The target was the ribosomal processing cysteine protease Prp from Thermoactinomycetaceae, possibly a single domain of it: MIQVTITRDSQGRLERVVMDGHADFGEYGRDIVCAAVSGVAIGLANATEKLLGVRIHGDADEVSGGHLECQLPKGLAPDVEERVRLLMEAMATSLQSIADEYRSFVKVTENTL

The starting binder was a nanobody of 121 residues: QVQLQESGGGLVQPGGSLRLSCAASGRISSFSFMSWFRQAPGKEREFVATAFGGNGLRFYADSVQGRFTVSRDNAKNTVYLQMNSLKPEDTAVYYCAILQSTEDGDAIFYWGQGTQVTVSS

Structure prediction before any mutation:
């Protein structure tokens, strides 16, 4: 099962998205759902860097280990920060949609700082 | 129930191209994965490519990345596999498969009968 943890600040704004996968793929159906979840997260993280020049995800070793963490960087100009938060909201919304459909494969948990 | 029919297999020379099609009948969720798998003689069935219906997301096995393109026409409930730069190692029976969710949040596979692709000089 993939665990998705979404962290919001006290104002409900997106701060962090963490994904952890389990290596329990006895069936290639689970591999496909895991690939979809990873593709959404990595694709939106890469889009954030290409469109806004802001890197939100960790290095390749963390991603290859079945762990992906996306974090809102500190020190962004307010208009850039707002746009990064929007892309992180899109990521969280997309991951939630997959989790709602494939509940045995993906679980989403929300935290508040 | 979902029924799948593949077409487009055949014999092709190394470096050649083929396009496989798979038409689905029955109810196909917009959140389904329309997929291609293959099985070479004496080997286990392996994943080739998949197209997710929800957002156009597509994934490929490393062995076919850059050579194969999967596409999906939701209006026709059809998935395609464009295979370019074919190698003898691509020789296999190619299966269309659809993975979609159940009401319990699990998933079910539907499988086609397969179509033979042979890459040989």
């Amino acid at each position: 099962m993939i665990q998705v943890t979404i962290t919001r600040d006290s104002q409900g704004r997106l701060e962090r998205v963490v994904m952890d996968g389990h290596a329990d793929f006895g069936e290639y159906g689970r591999d496909i759902v895991c690939a979809a979840v990873s593709g959404v997260a990595i694709g939106l993280a890469n889009a954030t860097e290409k469109l806004l020049g802001v890197r939100i995800h960790g290095d390749a070793d963390e991603v290859s280990g079945g762990h992906l963490e996306c974090q809102l960087p500190k020190g962004l100009a307010p208009d850039v920060e707002e746009r990064v938060r929007l892309l992180m909201e899109a990521m969280a919304t997309s991951l939630q949609s997959i989790a709602d459909e494939y509940r045995s494969f993906v679980k989403v948990t929300e935290n508040t700082l | 129930q979902v029924q799948l029919q593949e077409s487009g297999g055949g014999l092709v020379q190394p470096g050649g191209s083929l396009r496989l099609s798979c038409a689905a009948s029955g109810r196909i969720s917009s959140f389904s994965f329309m997929s291609w798998f293959r099985q070479a003689p004496g080997k286990e069935r392996e994943f080739v490519a998949t197209a997710f219906g929800g957002n156009g997301l597509r994934f490929y096995a490393d062995s076919v990345q850059g050579r194969f393109t999967v596409s999906r026409d939701n209006a026709k409930n059809t998935v395609y596999l464009q295979m370019n730069s074919l190698k003898p190692e691509d020789t296999a029976v190619y299966y269309c498969a659809i993975l979609q969710s159940t009401e319990d949040g699990d998933a079910i596979f539907y499988w086609g009968q397969g179509t033979q692709v042979t890459v040989s000089s």

The site on the target comprised helical residues Y28, G29, D31, I32, V33, A35, A36, G39, V40, I98 and E101, together with loop residues Y102, R103, S104 and F105. Numbering runs sequentially along each chain, with no antibody scheme, and every replacement was made in the binder. All structures and outcomes here came from computation, and none was checked by experiment. The starting nanobody, which could not be placed reliably on the target, served as the initial running best.

E103S, in CDR3, was predicted to leave binding about the same. It removed a negative charge, but the binder's placement was uncertain with either residue, and the starting sequence remained the running best.

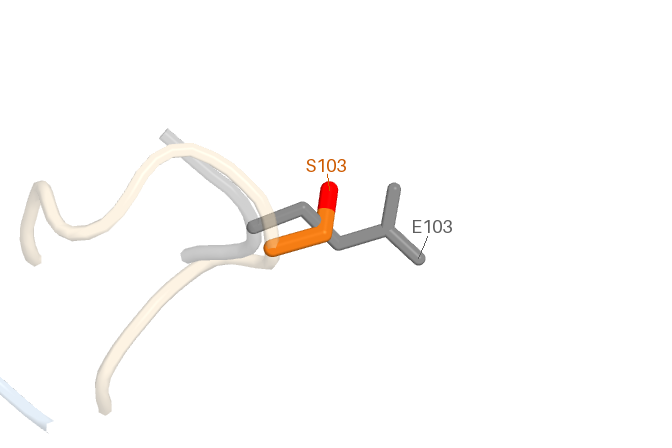
E103S, with no target residue near enough to draw; close-ups show the old side chain in gray, the new one in orange and target residues in blue. The close-ups each come from a single predicted structure, whose polar contacts are dashed; the description keeps to bonds found in a majority of the models.

F33V in CDR1, together with A107F in CDR3, was predicted to impair binding. One position lost an aromatic ring and the other gained one. With no dependable pose before or after, neither could be singled out, and both were dropped.

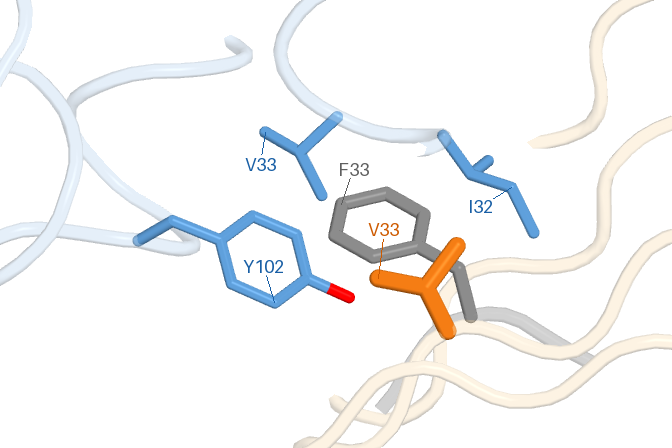
F33V near target I32, V33 and Y102, with the old binder laid onto the new pose.

D106L was computed to be unfavorable and was not kept. It exchanged a CDR3 carboxylate for a hydrophobic side chain, but the pose was still unresolved, so contacts offered no explanation.

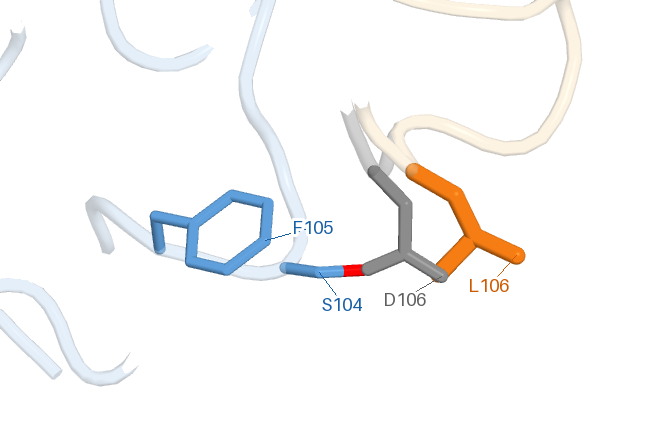
D106L with target S104 and F105.

For F31H in CDR1 combined with L99N in CDR3, the predicted effect was negative. Both made hydrophobic positions more polar. Neither this design nor the running best had a trustworthy pose to show which mattered, and the pair was discarded.

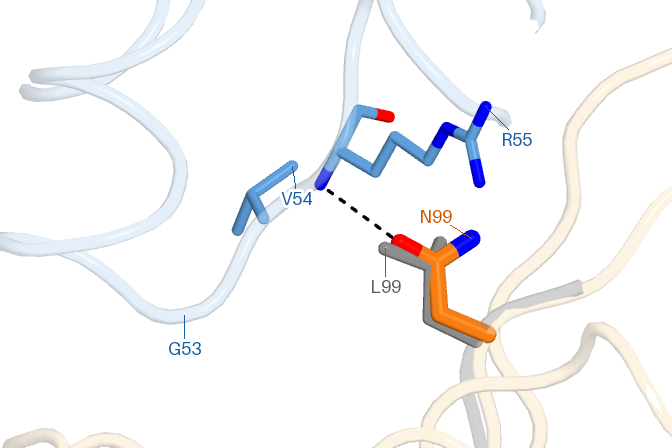
L99N near target G53, V54 and R55, with the old binder laid onto the new pose.

F109L, in CDR3, was predicted to stabilize the complex. The binder now took up a credible pose, with L109 resting against target Y28. Leucine may fit beside that ring more easily than the larger phenylalanine, although there were no reliable earlier contacts for comparison. This design became the running best.

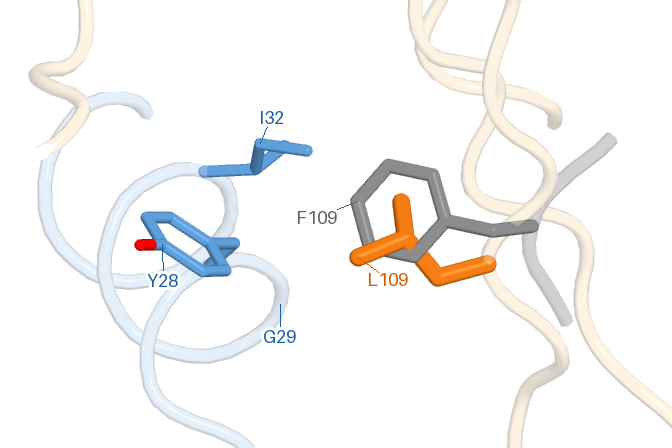
F109L with target Y28, G29 and I32.

S101F, in CDR3, was predicted to destabilize the complex severely. The binder's S101 had hydrogen-bonded to target E101 and sat against both that residue and target Y102. Phenylalanine has no hydroxyl and needs much more room, which probably explains why the defined pose disappeared. Serine was retained.

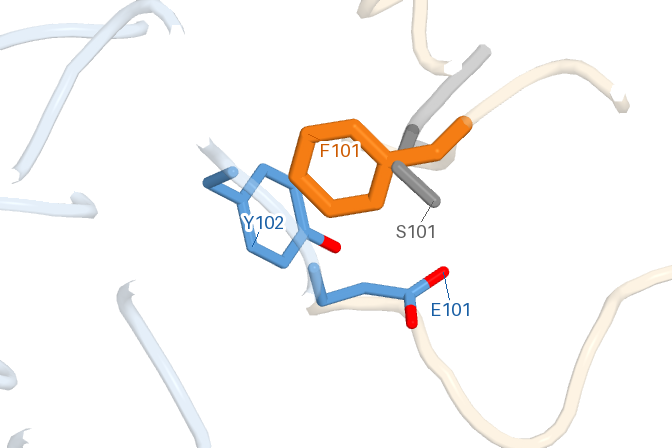
S101F beside target E101 and Y102, with the variant laid onto the earlier design's pose.

S35L in CDR1 with F59H in CDR2 was computed to be unfavorable. The binder's S35 had touched target I32, while its F59 had covered target A35, A36, G39 and V40. The new design could not be placed with confidence and was set aside. Crowding by leucine or a polar ring on a nonpolar patch could each have been responsible.

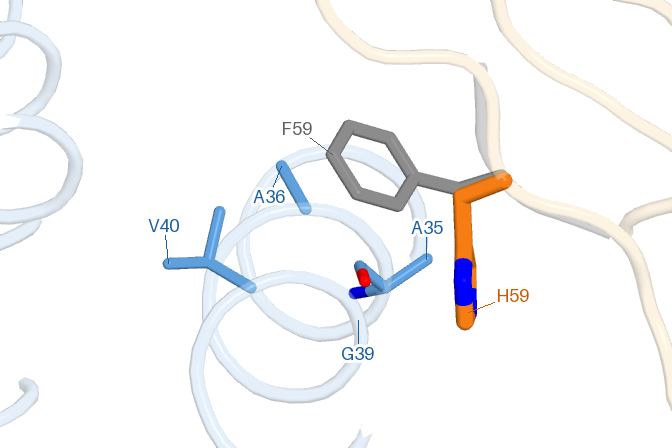
F59H beside target A35, A36, G39 and V40, with the variant laid onto the earlier design's pose.

F59Y made no appreciable difference to predicted binding. Tyrosine kept the contacts with target A35 and G39 but gave up A36 and V40, which the binder's L57 picked up. The patch thus stayed covered, which may explain the even result. The running best kept F59.

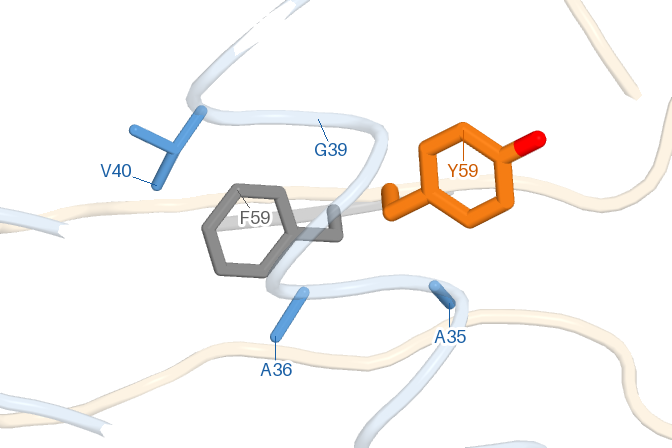
F59Y with target A35, A36, G39 and V40.

The predicted effect of L57I, in CDR2, was neutral. Leucine had only grazed target V40, whereas isoleucine lay against target V40 and I98. Meanwhile the binder's F59 lost target A36 and V40, so these two binder residues appeared to trade coverage of the same surface. The replacement was not carried forward.

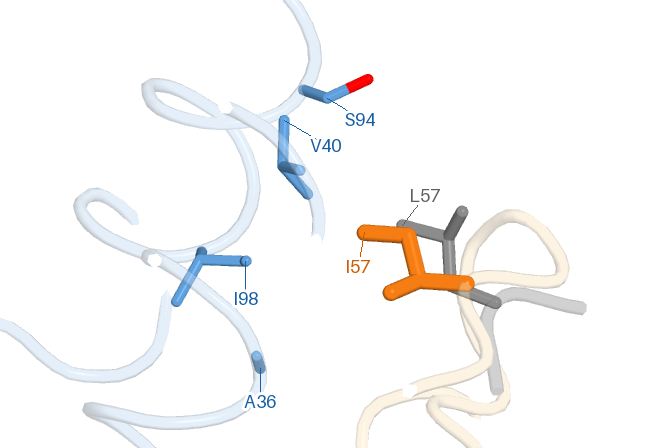
L57I with target A36, V40, S94 and I98.

F31L together with L109Y was predicted to impair binding greatly. The binder's F31 had rested on target E101 and made a backbone hydrogen bond with target Y102, and its L109 had met target Y28. No reliable pose survived, and both replacements were rejected. A ring at 109 may have brought back the difficulty seen with phenylalanine, but the two changes were not separated.

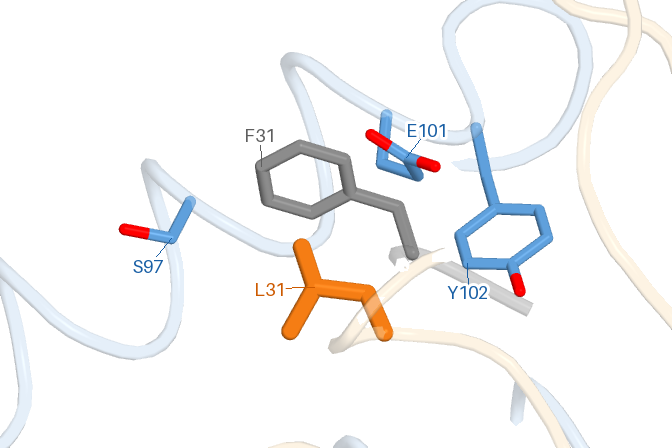
F31L with target S97, E101 and Y102.

F52Y, in CDR2, was predicted to improve binding. Phenylalanine had made only marginal contact with target S97 and Y102, while tyrosine settled against target I98 and Y102. Elsewhere, the binder's T50 gained contact with target I32, and its E44 no longer lay close to the like-charged target E27. The added hydroxyl showed no hydrogen bond, so the gain may have come from better overall seating. This became the running best, carrying F109L and F52Y.

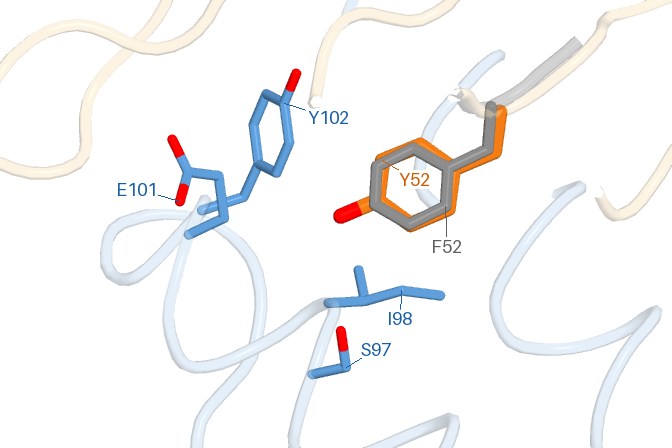
F52Y with target S97, I98, E101 and Y102.

For S30G in CDR1 with N55G in CDR2, the predicted effect was positive. Binder position 30 had no steady target contact before or after, and position 55 merely lost a faint one with target S94, so contacts did not explain the gain. Glycine permits backbone angles that other residues disfavor and may have eased one or both loops. The pair joined the running best, with neither credited individually.

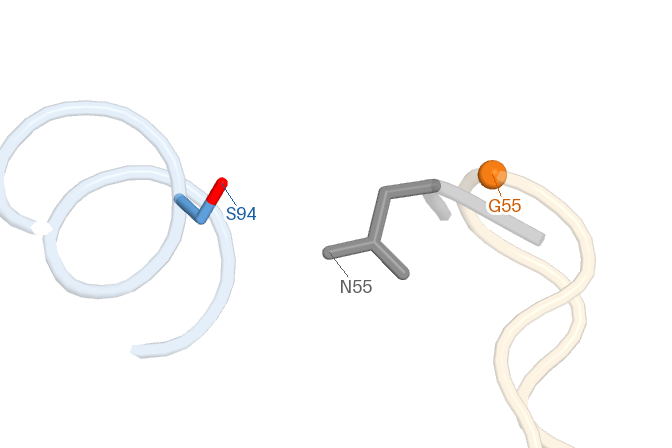
N55G with target S94.

Y52L was computed to be strongly unfavorable and was dropped. In the running best, the binder's Y52 lay against target I98, which leucine scarcely reached. Hydrophobic character alone was apparently insufficient without the length and flat face of the ring.

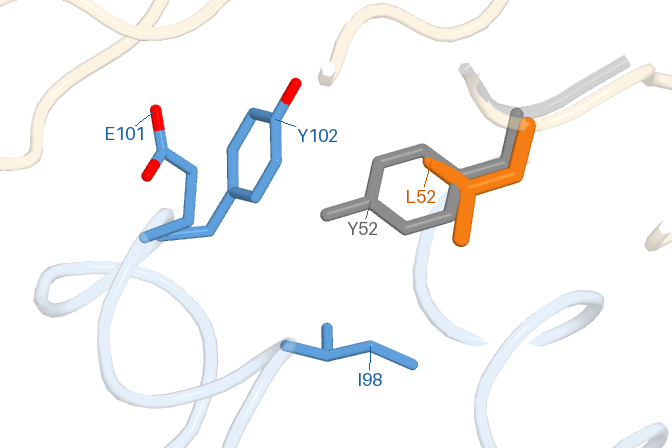
Y52L with target I98, E101 and Y102.

Y52I was predicted to destabilize the complex by a wide margin. Isoleucine lost target I98 and only brushed target A36. This reinforced the inference that an aliphatic side chain of this size could not fill the space, and tyrosine stayed.

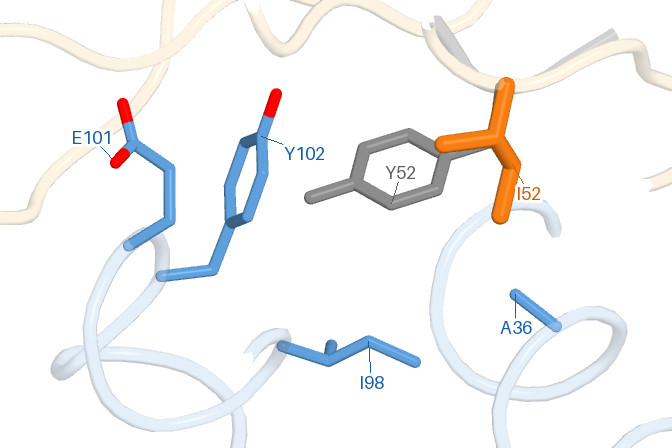
Y52I with target A36, I98, E101 and Y102.

F31I combined with D106E was predicted to impair binding. The binder's I31 preserved the contact with target E101 and the backbone hydrogen bond with target Y102. However, D106 had hydrogen-bonded to target S104, and the longer glutamate hardly touched it. The binder's S101 also lost its hydrogen bond and packing with target E101, and its G105 lost a backbone-to-backbone bond with target R103. Neither replacement was kept.

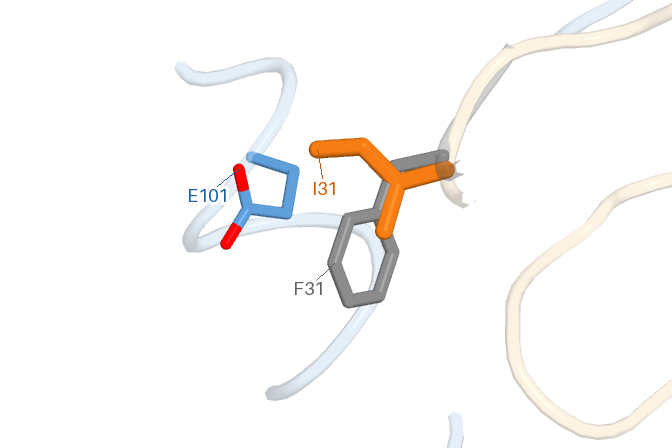
F31I, from the design that also carried D106E, with target E101.

F31I alone left predicted binding essentially unchanged and was not adopted. Isoleucine again reproduced the contacts of phenylalanine, and the binder's S101 again lost its hydrogen bond and packing with target E101. Those losses were therefore tolerable here, pointing to D106E, alone or in combination, as the likely source of the preceding penalty.

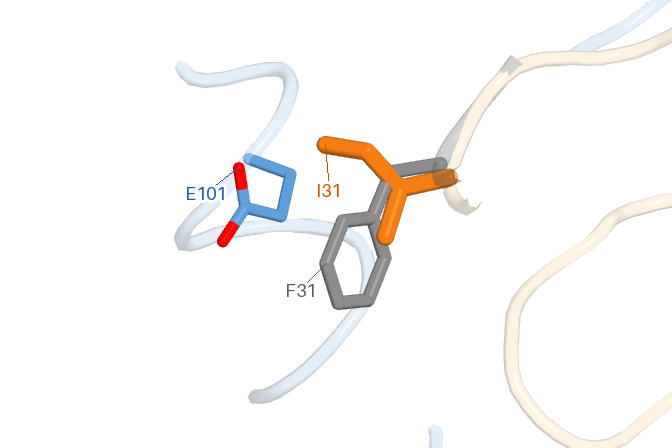
F31I with target E101.

For Y52I with D106E, the predicted effect was strongly negative. The binder's I52 again exchanged target I98 for a glancing contact with target A36. This time E106 kept the hydrogen bond to target S104, although the binder's E103 lost a backbone hydrogen bond with target R103. Y52I had been very costly by itself, so this discarded design revealed little about D106E.

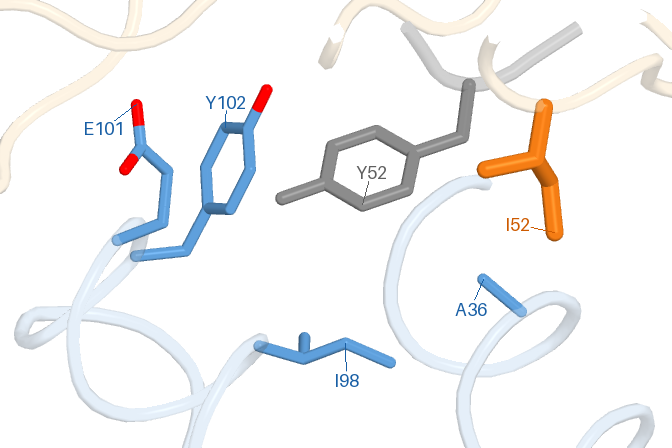
Y52I, from the design that also carried D106E, with target A36, I98, E101 and Y102.

L57V was computed to be unfavorable, and leucine stayed. Its light touch on target V40 gave way to no steady contact at all. That was a small loss to account for the result, but since isoleucine had been tolerated earlier, valine may simply have been too short.

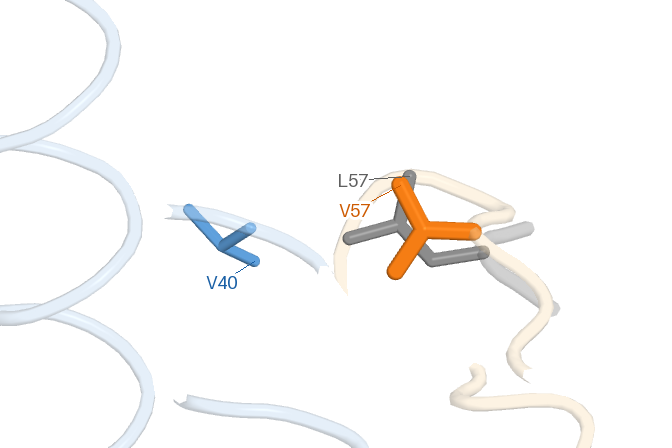
L57V with target V40.

S101H was predicted to impair binding sharply and was rejected. Histidine still hydrogen-bonded to target E101 and lay against target E101 and Y102. What disappeared were backbone hydrogen bonds, between this residue and target Y102 and between the binder's G105 and target S104. Taken with S101F, this suggested that a bulky ring here disturbs the fit of CDR3 against the target loop, even when it can bond to the glutamate.

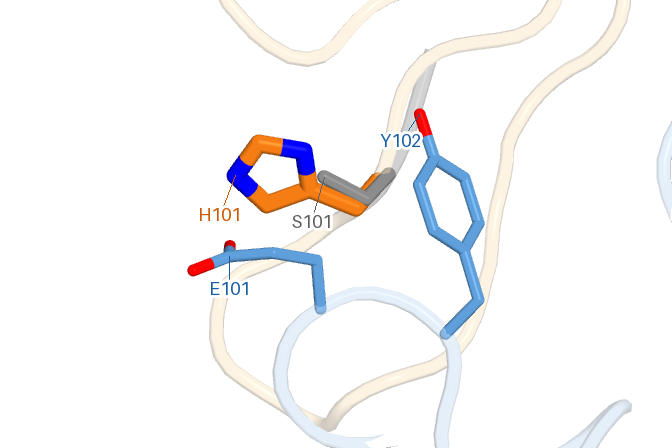
S101H with target E101 and Y102.

The best design overall carried S30G, F52Y, N55G and F109L. It was predicted to bind far better than the start, with moderate confidence in the modelled interface. Its sequence was: QVQLQESGGGLVQPGGSLRLSCAASGRISGFSFMSWFRQAPGKEREFVATAYGGGGLRFYADSVQGRFTVSRDNAKNTVYLQMNSLKPEDTAVYYCAILQSTEDGDAILYWGQGTQVTVSS

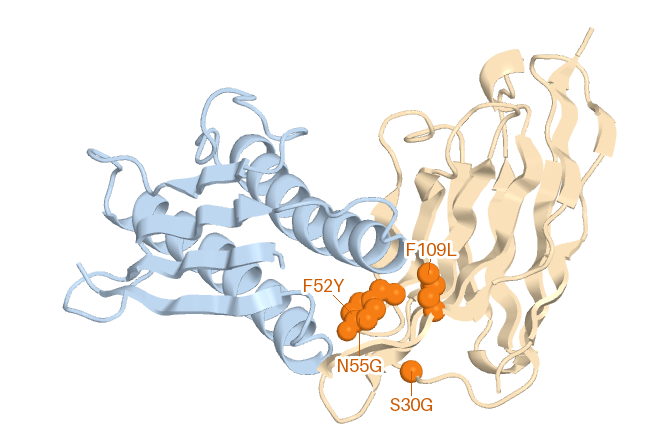
The whole final complex, with the target in pale blue, the binder in pale orange and side chains that differ from the start as orange spheres.

The predictions favored a binder that covered the target's helical surface with mostly hydrophobic side chains. Target Y28 was met by binder L109 and framework residues F37, R45 and W111, and leucine at 109 was preferred to phenylalanine. Target I32 was surrounded by binder F33, S35, F37, F47, T50 and L99, most of which were never varied alone. Binder F59 covered target A35, A36, G39 and V40, with tyrosine an acceptable substitute and leucine or isoleucine suitable at nearby binder position 57. Target I98 was best served by tyrosine at binder position 52.

Along the target's E101 to F105 stretch, the predictions favored close backbone hydrogen bonding by CDR3. This went with a small serine at binder position 101, G105 against the target backbone, D106 bonded to target S104, and A107 against target Y102 and F105. Binder position 31 accepted phenylalanine or isoleucine, and glycines at 30 and 55 helped as a pair. The clearest things to avoid were bulky rings at binder position 101 and leucine or isoleucine at 52, followed by valine at 57 and, less certainly, glutamate at 106 or tyrosine at 109.